Designing a minibinder for an ArsR-type helix-turn-helix protein

A lone phenylalanine stands out among the residues of this binding site, its ring carried on a helix near the end of the chain. It belongs to our target, an HTH ArsR-type domain-containing protein from Sphingomonadaceae, for which we are adapting a helical minibinder of 84 residues.

Target sequence: MNALQVMSALAQTSRFEAFRVLVDALPEGMASSDIAAAIDTTPNTMSAHLAILERAGLVSSEKIGRSVIYRAETSTAEGLSEFLAHACQRGRTARKRHPAA

Starting binder: SSKSEAELLAELFEVLKKHNIILDELIREARKLGLSEKFIVKLYTKFDEKVEEIAKKYGLNAKKIEKELEKVIEEIKEEIKEAA

Co-folded model of the target and the binder:
């Protein structure tokens, strides 16, 4: 996992929302035009965002007939989430281990 | 350094989030100025490619990444002015 690339991909509002919509659409996935409509963005902008998400490993695509169907790769996001959660837990645990003055 | 990779990545996420918010504001401005969707796609693509390039060069160095992202934002502001 390229954590920085994953973080950057999710750090933009439309990309974050597209990823969430695709998680909800599992296992079927969605075509780019349907994703764009769901989050109220233009088809061209959505295509650019999906390319960014795919480069980060957050989505995959498959050609089914004449359509390209996108699906969320939740393992990528879960890995980042667990990594960040452990960092937050270590911070809280470290504070609790030190005696209060 | 005593910071873990996770702590460094959390710090970097805040930097990335901050600059994406700034980019979205610039995109809104570009749309108000009547710049094309093709131009807006170029701005998103440029920012993403620059983030990847900067991250490869500086790893988890948040201060250097933030400085470089500020330069990218300034370049985008100038591109919008020139295109308008």

All structures and outcomes here come from comparing computed models, not from measurement.

The binder's first helix lays E5, A6, L9, L12, F13 and L16 against a largely nonpolar target surface that includes L4, M7, A11, F83, L84 and A87. Its second helix runs past target T42, T45, H49, I52 and R55. Each design is made from, and compared with, the best so far, called the parent. Mutations always refer to the binder.

Could D24N+E37R give the binder a tighter predicted hold on the target?

Result: No, a far looser one, and the parent stays. In the parent, D24 on helix 1 hydrogen-bonds to target Q12, and E37 on helix 2 to target T42 and T45. Arginine cannot accept hydrogen bonds from threonine as glutamate does, which may matter, but the variant has no reliable placement to inspect.

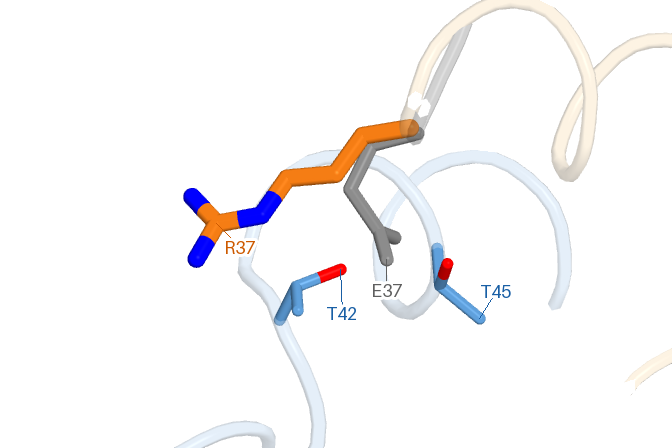
E37R near target T42 and T45, with the variant laid onto the parent's pose, the old side chain gray, the new one orange and target residues blue. In every panel, a dashed line is a polar contact in that particular model; a bond that most other predictions lack is treated as absent in the text.

Is A10V+L16R+D48E expected to weaken or strengthen the binder's grip?

Result: Weaken it, so we keep the parent. A10 has no regular partner, L16 rests against target M7 and S8, and D48 touches target I52 while pairing with R55. The variant's position is uncertain, though a charge beside methionine and a longer acid at the salt bridge could each be awkward.

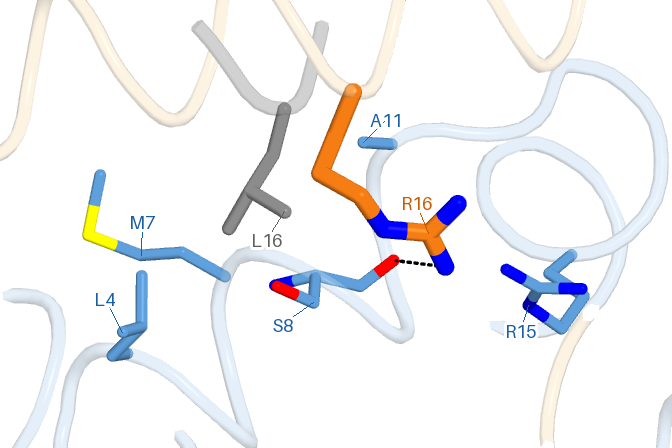
L16R with target L4, M7, S8, A11 and R15.

Is D24L+V51L+A55M deleterious to predicted binding?

Result: Yes, severely, and it is discarded. Leucine cannot make the hydrogen bond from D24 to target Q12. On helix 2, V51 grazes target S8 and A55 meets target L4, and both grow larger. With no trustworthy model of the complex, we cannot separate lost polarity from added bulk.

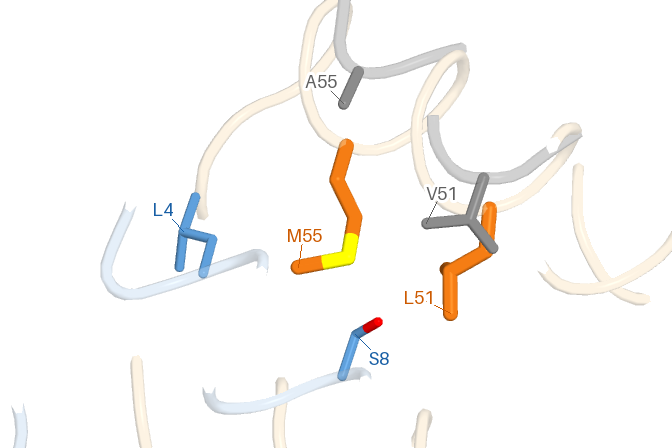
A55M and V51L with target L4 and S8.

Can K17R+E37F be regarded as beneficial for modelled engagement of the target?

Result: No, it is detrimental, and the parent remains. K17, which only brushes target A11, keeps its charge as arginine. Phenylalanine at 37 has no way to hydrogen-bond to target T42 and T45 as the glutamate does. That is a plausible cost, although the variant cannot be placed with certainty.

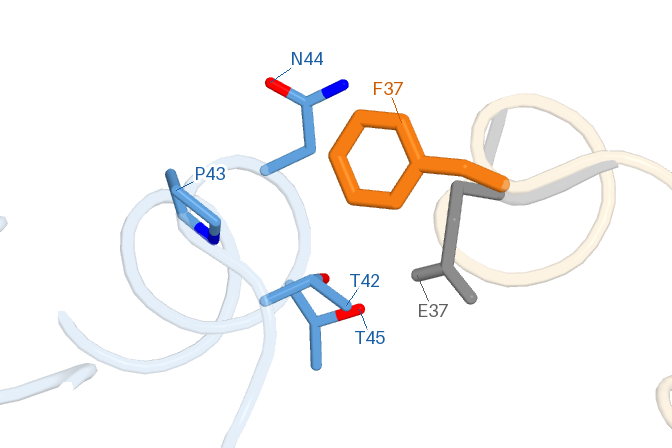
E37F near target T42, P43, N44 and T45, with the variant laid onto the parent's pose.

Does the D24S+R31L variant enhance predicted binding?

Result: No, it greatly reduces it and is dropped. Both positions lie on helix 1, where D24 bonds to target Q12 and R31 skims target T45. Serine may be too short to reach, and leucine offers a threonine no polar partner. These remain guesses, since the model finds no dependable arrangement.

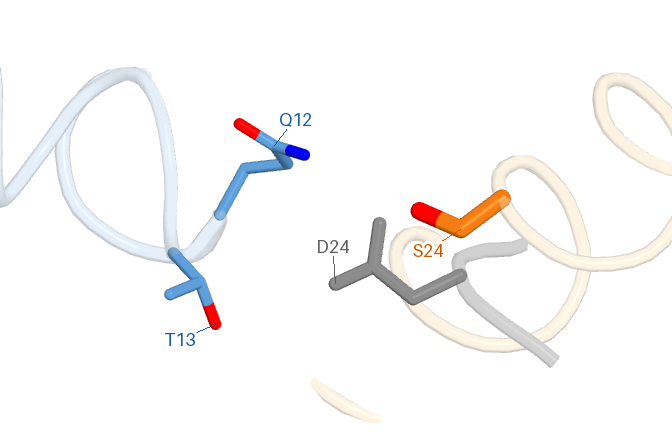
D24S with target Q12 and T13.

Could Y44H+E52Y tighten the modelled hold?

Result: No, it loosens it, and we stay with the parent. Y44 on helix 2 lies against target T45 and H49, whereas the smaller histidine only grazes these and I52. Y52 leans on target Q5 but gives up the salt bridge from E52 to target R55. The new ring contact apparently does not repay the losses.

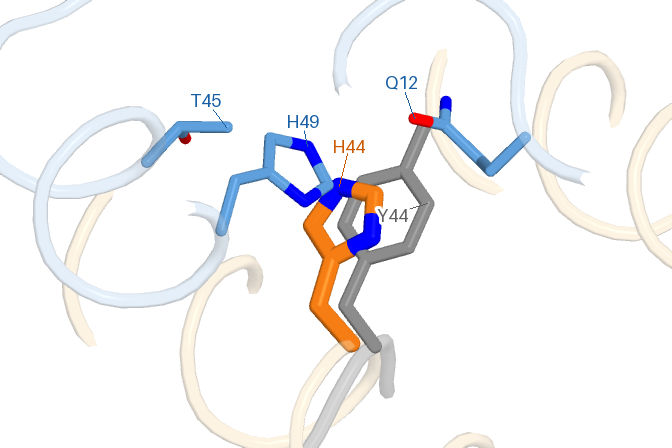
Y44H with target Q12, T45 and H49.

Would K17Y+V41I+D48K weaken or strengthen the predicted grip?

Result: Weaken it greatly, so nothing is kept. Tyrosine brings a ring to the light contact with target A11, and isoleucine adds bulk where V41 meets target N44. D48K turns the partner of target R55 into a like charge. Repulsion is the natural suspect, but the variant's placement is too doubtful to confirm it.

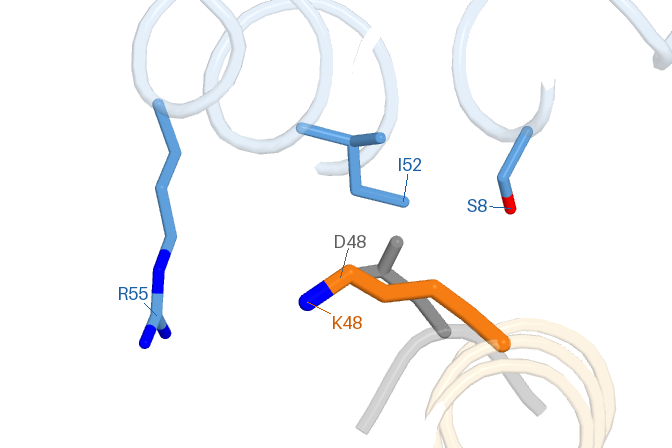
D48K with target S8, I52 and R55.

Is K17W+E37Q+V41Q deleterious in the model?

Result: Yes, predicted binding suffers, and the parent stands. A large ring replaces the lysine near target A11, position 37 loses its charge beside target T42 and T45, and the compact valine against target N44 becomes long and polar. No convincing complex emerges to show which matters.

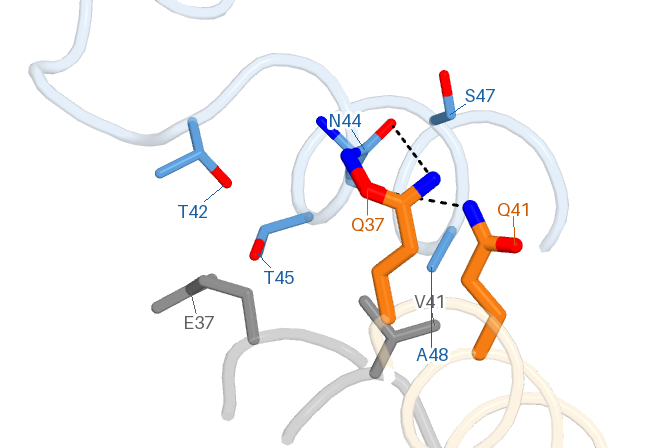
V41Q and E37Q with target T42, N44, T45, S47 and A48.

Can E5K+Y44W be counted as beneficial for predicted engagement?

Result: No, it is detrimental and is set aside. K5 touches target F83 just as E5 does, despite the reversed charge. W44 keeps target H49 but exchanges T45 for Q12. The larger ring may fit less well, or lysine may be unwelcome near the target's arginines.

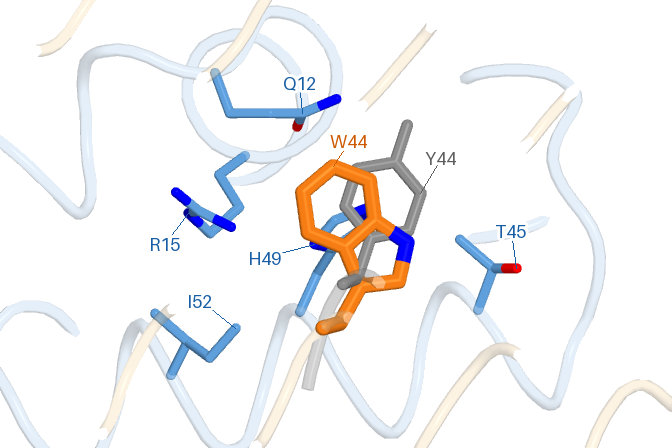
Y44W with target Q12, R15, T45, H49 and I52.

Does L16H+V51L+I65L enhance computed binding?

Result: No, it sharply reduces it, leaving the parent in place. Histidine puts a polar ring where L16 covers target M7 and S8. V51 and, on helix 3, I65 make only glancing contact with target S8 and L4, so changing them might instead disturb the binder's own core. The variant has no settled position on the target.

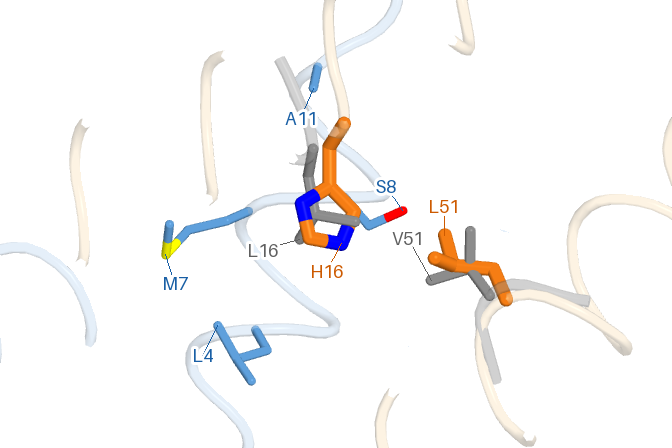
L16H and V51L with target L4, M7, S8 and A11.

Could D24N+E49D give a tighter hold in the prediction?

Result: No, a looser one, and it is not adopted. N24 preserves the hydrogen bond to target Q12, and D49 on helix 2 forms a salt bridge with target R55, which E49 scarcely reaches. These contacts look favorable and do not explain the loss.

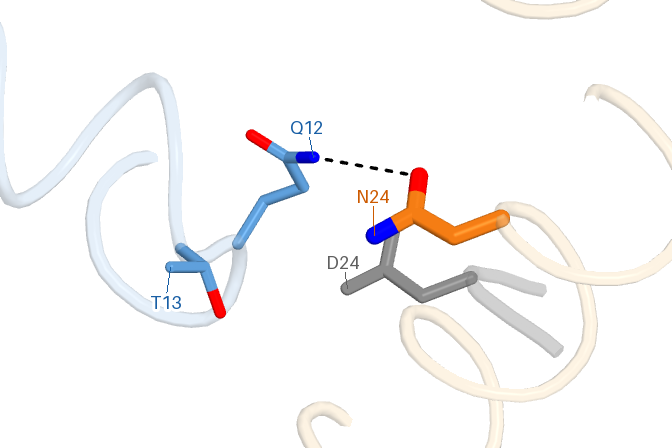
D24N with target Q12 and T13.

Is S2N+L9M+I27V predicted to weaken or strengthen the grip?

Result: Strengthen it, and this design becomes the parent. M9 covers the same target M7, F83 and L84 as the leucine. N2, in the opening loop, newly brushes target R95, while position 27 stays out of contact. Elsewhere, binder E5 gains contact with target A87 and a salt bridge to R90, and binder E7 pairs with R95. Flexible methionine may help the helix settle, but the three mutations share the credit.

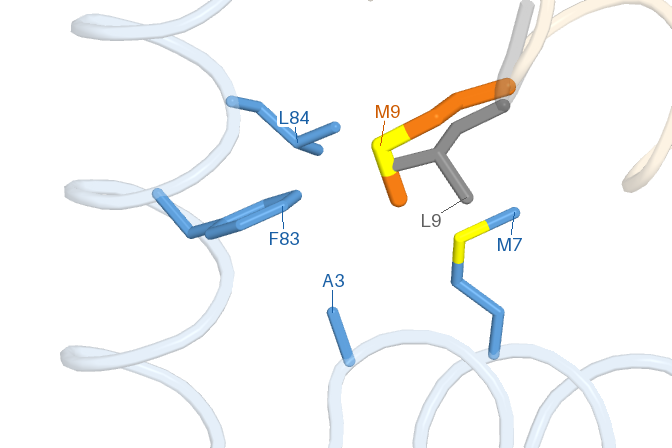
L9M with target A3, M7, F83 and L84, with the old binder laid onto the new pose.

Is L16I+E37Q deleterious to modelled binding?

Result: Yes, so the parent is retained. I16 keeps target S8 and adds A11, and binder N20 gains a hydrogen bond to the A11 backbone. Q37, however, touches only target N44, losing the bonds from E37 to T42 and T45. Those bonds seem to outweigh the gains, perhaps because a charged acceptor holds hydroxyls better than an amide does.

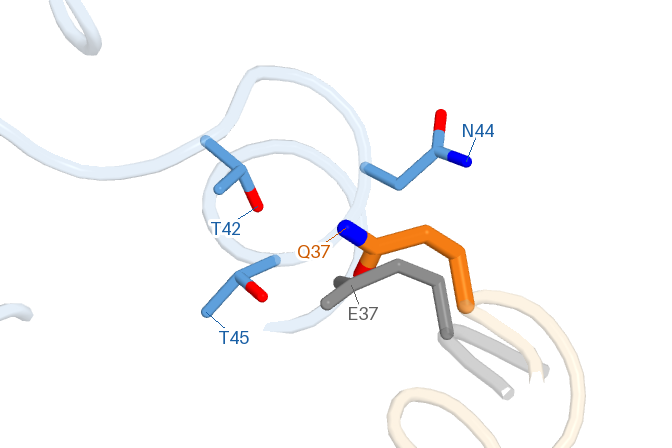
E37Q with target T42, N44 and T45.

Can K17V+R28A be regarded as beneficial for predicted engagement?

Result: Yes, it is beneficial, and both mutations carry forward. V17 sits against target A11, which the lysine only brushes, and a compact nonpolar side chain is a natural match for alanine's methyl group. Position 28, also on helix 1, has no lasting target contact before or after, though it could contribute indirectly.

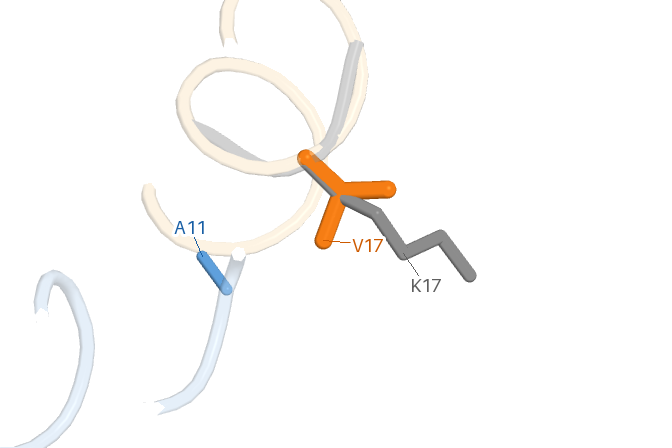
K17V with target A11.

Does the K32R+A55L variant enhance predicted binding?

Result: Yes, it does, and it is the new parent. Position 32 on helix 1 stays positive and makes no regular contact. L55 meets target L4 as the alanine does, but with more nonpolar surface to offer. Fuller burial of L4 is a reasonable inference, although size is no guarantee, since methionine here belongs to a design that fares badly.

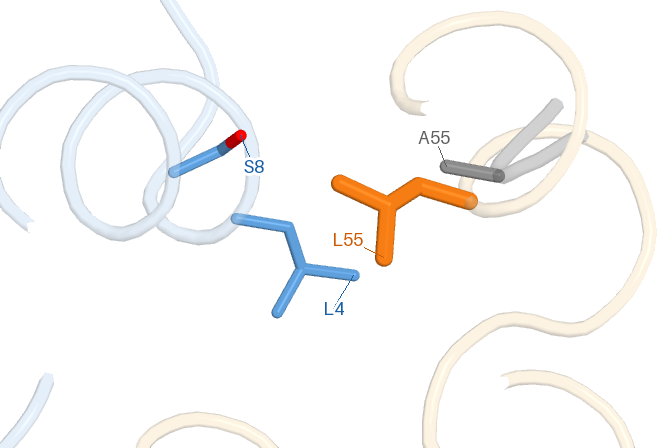
A55L with target L4 and S8.

Could D24L+E52W tighten the predicted hold?

Result: No, it becomes far looser, and the parent stays. L24 loses touch with the target, giving up the hydrogen bond to Q12. W52 lies against target Q5 and R55, but E52 makes a hydrogen bond to the first and a salt bridge to the second. Mere contact appears a poor substitute for polar pairing.

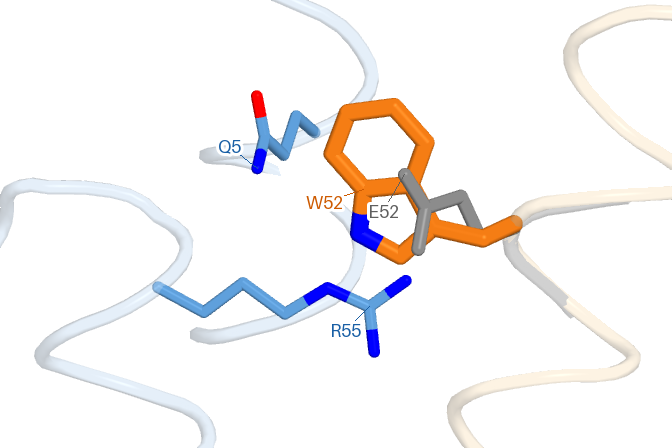
E52W with target Q5 and R55.

Does M9F+V27I weaken or strengthen the computed grip?

Result: It weakens it greatly and is rejected. F9 keeps target M7, F83 and L84 and even adds L4, while I27 restores the starting residue, still away from the target. The contacts do not account for the drop, though a rigid ring might strain a fit that accommodates leucine or methionine.

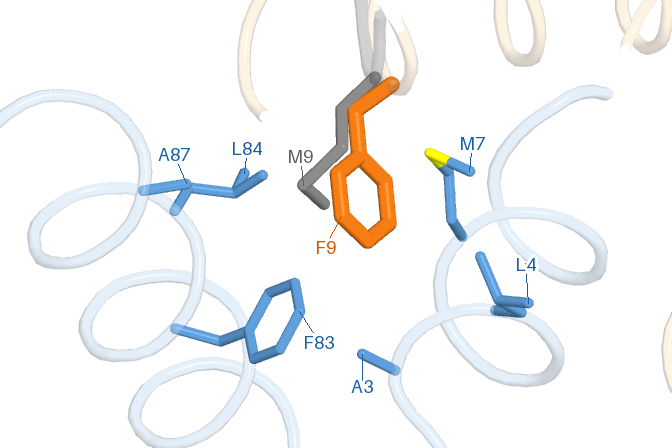
M9F with target A3, L4, M7, F83, L84 and A87.

Is A6P+L16M+V17L deleterious to predicted binding?

Result: Yes, and we keep the parent. P6 loses the contact that A6 makes with target A87 and C88. M16 and L17 only graze the surface where L16 and V17 rest on target S8 and A11, and binder L55 comes away from target L4. Proline may distort helix 1, or the altered side chains may seat it poorly.

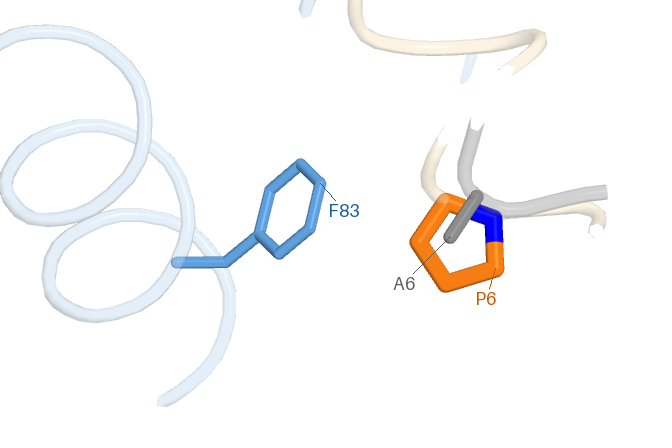
A6P with target F83, with the old binder laid onto the new pose.

Can F13P+Y44E+L55V be considered beneficial for modelled engagement?

Result: No, it is highly detrimental and is not kept. It removes the F13 ring from target M7 and A11 and the Y44 ring from target T45 and H49, and shortens the side chain against target L4. Proline in mid-helix probably adds to the damage, but the model cannot place this variant reliably.

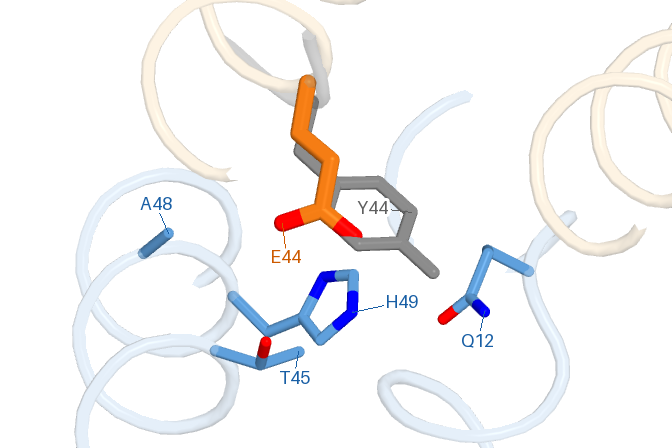
Y44E near target Q12, T45, A48 and H49, with the variant laid onto the parent's pose.

The best design overall is the one produced by K32R+A55L, which carries S2N+L9M+K17V+I27V+R28A+K32R+A55L relative to the start. Its predicted binding is far better than the starting binder's, and its interface is modelled with confidence.

Final binder: SNKSEAELMAELFEVLVKHNIILDELVAEARRLGLSEKFIVKLYTKFDEKVEEILKKYGLNAKKIEKELEKVIEEIKEEIKEAA

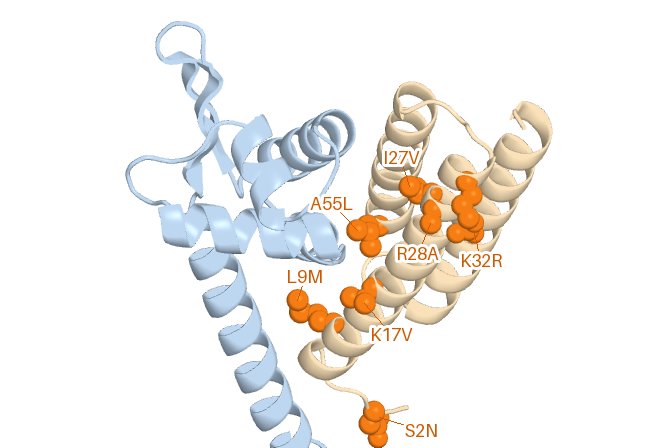
The whole final complex, with the target pale blue, the binder pale orange and side chains that differ from the start as orange spheres.

What does this target want? Since mutations are always tested together, the lessons about single positions are inferences. The predictions favor nonpolar side chains of well-matched size along binder helix 1: small A6 against target A87 and C88, flexible M9 against M7, F83 and L84, aromatic F13 over M7 and A11, L16 at S8, and compact V17 at A11. Binder L55 and L60 cover target L4, while V41 meets N44 and A48, and Y44 lies on T45 and H49.

Around these, the predictions favor polar partners. Binder E5 pairs with target R90, and D48 and E52 with R55, with E52 also bonding to Q5. Binder N20 bonds to the backbone of target A11, D24 to Q12, R31 to T45, and E37 to T42 and T45. The models argue against replacing these acids, especially D24 and E37, and against proline in helix 1, a ring at position 9, or charged and polar residues at 16. Extra contact seems to help only when the existing fit and polar bonds survive.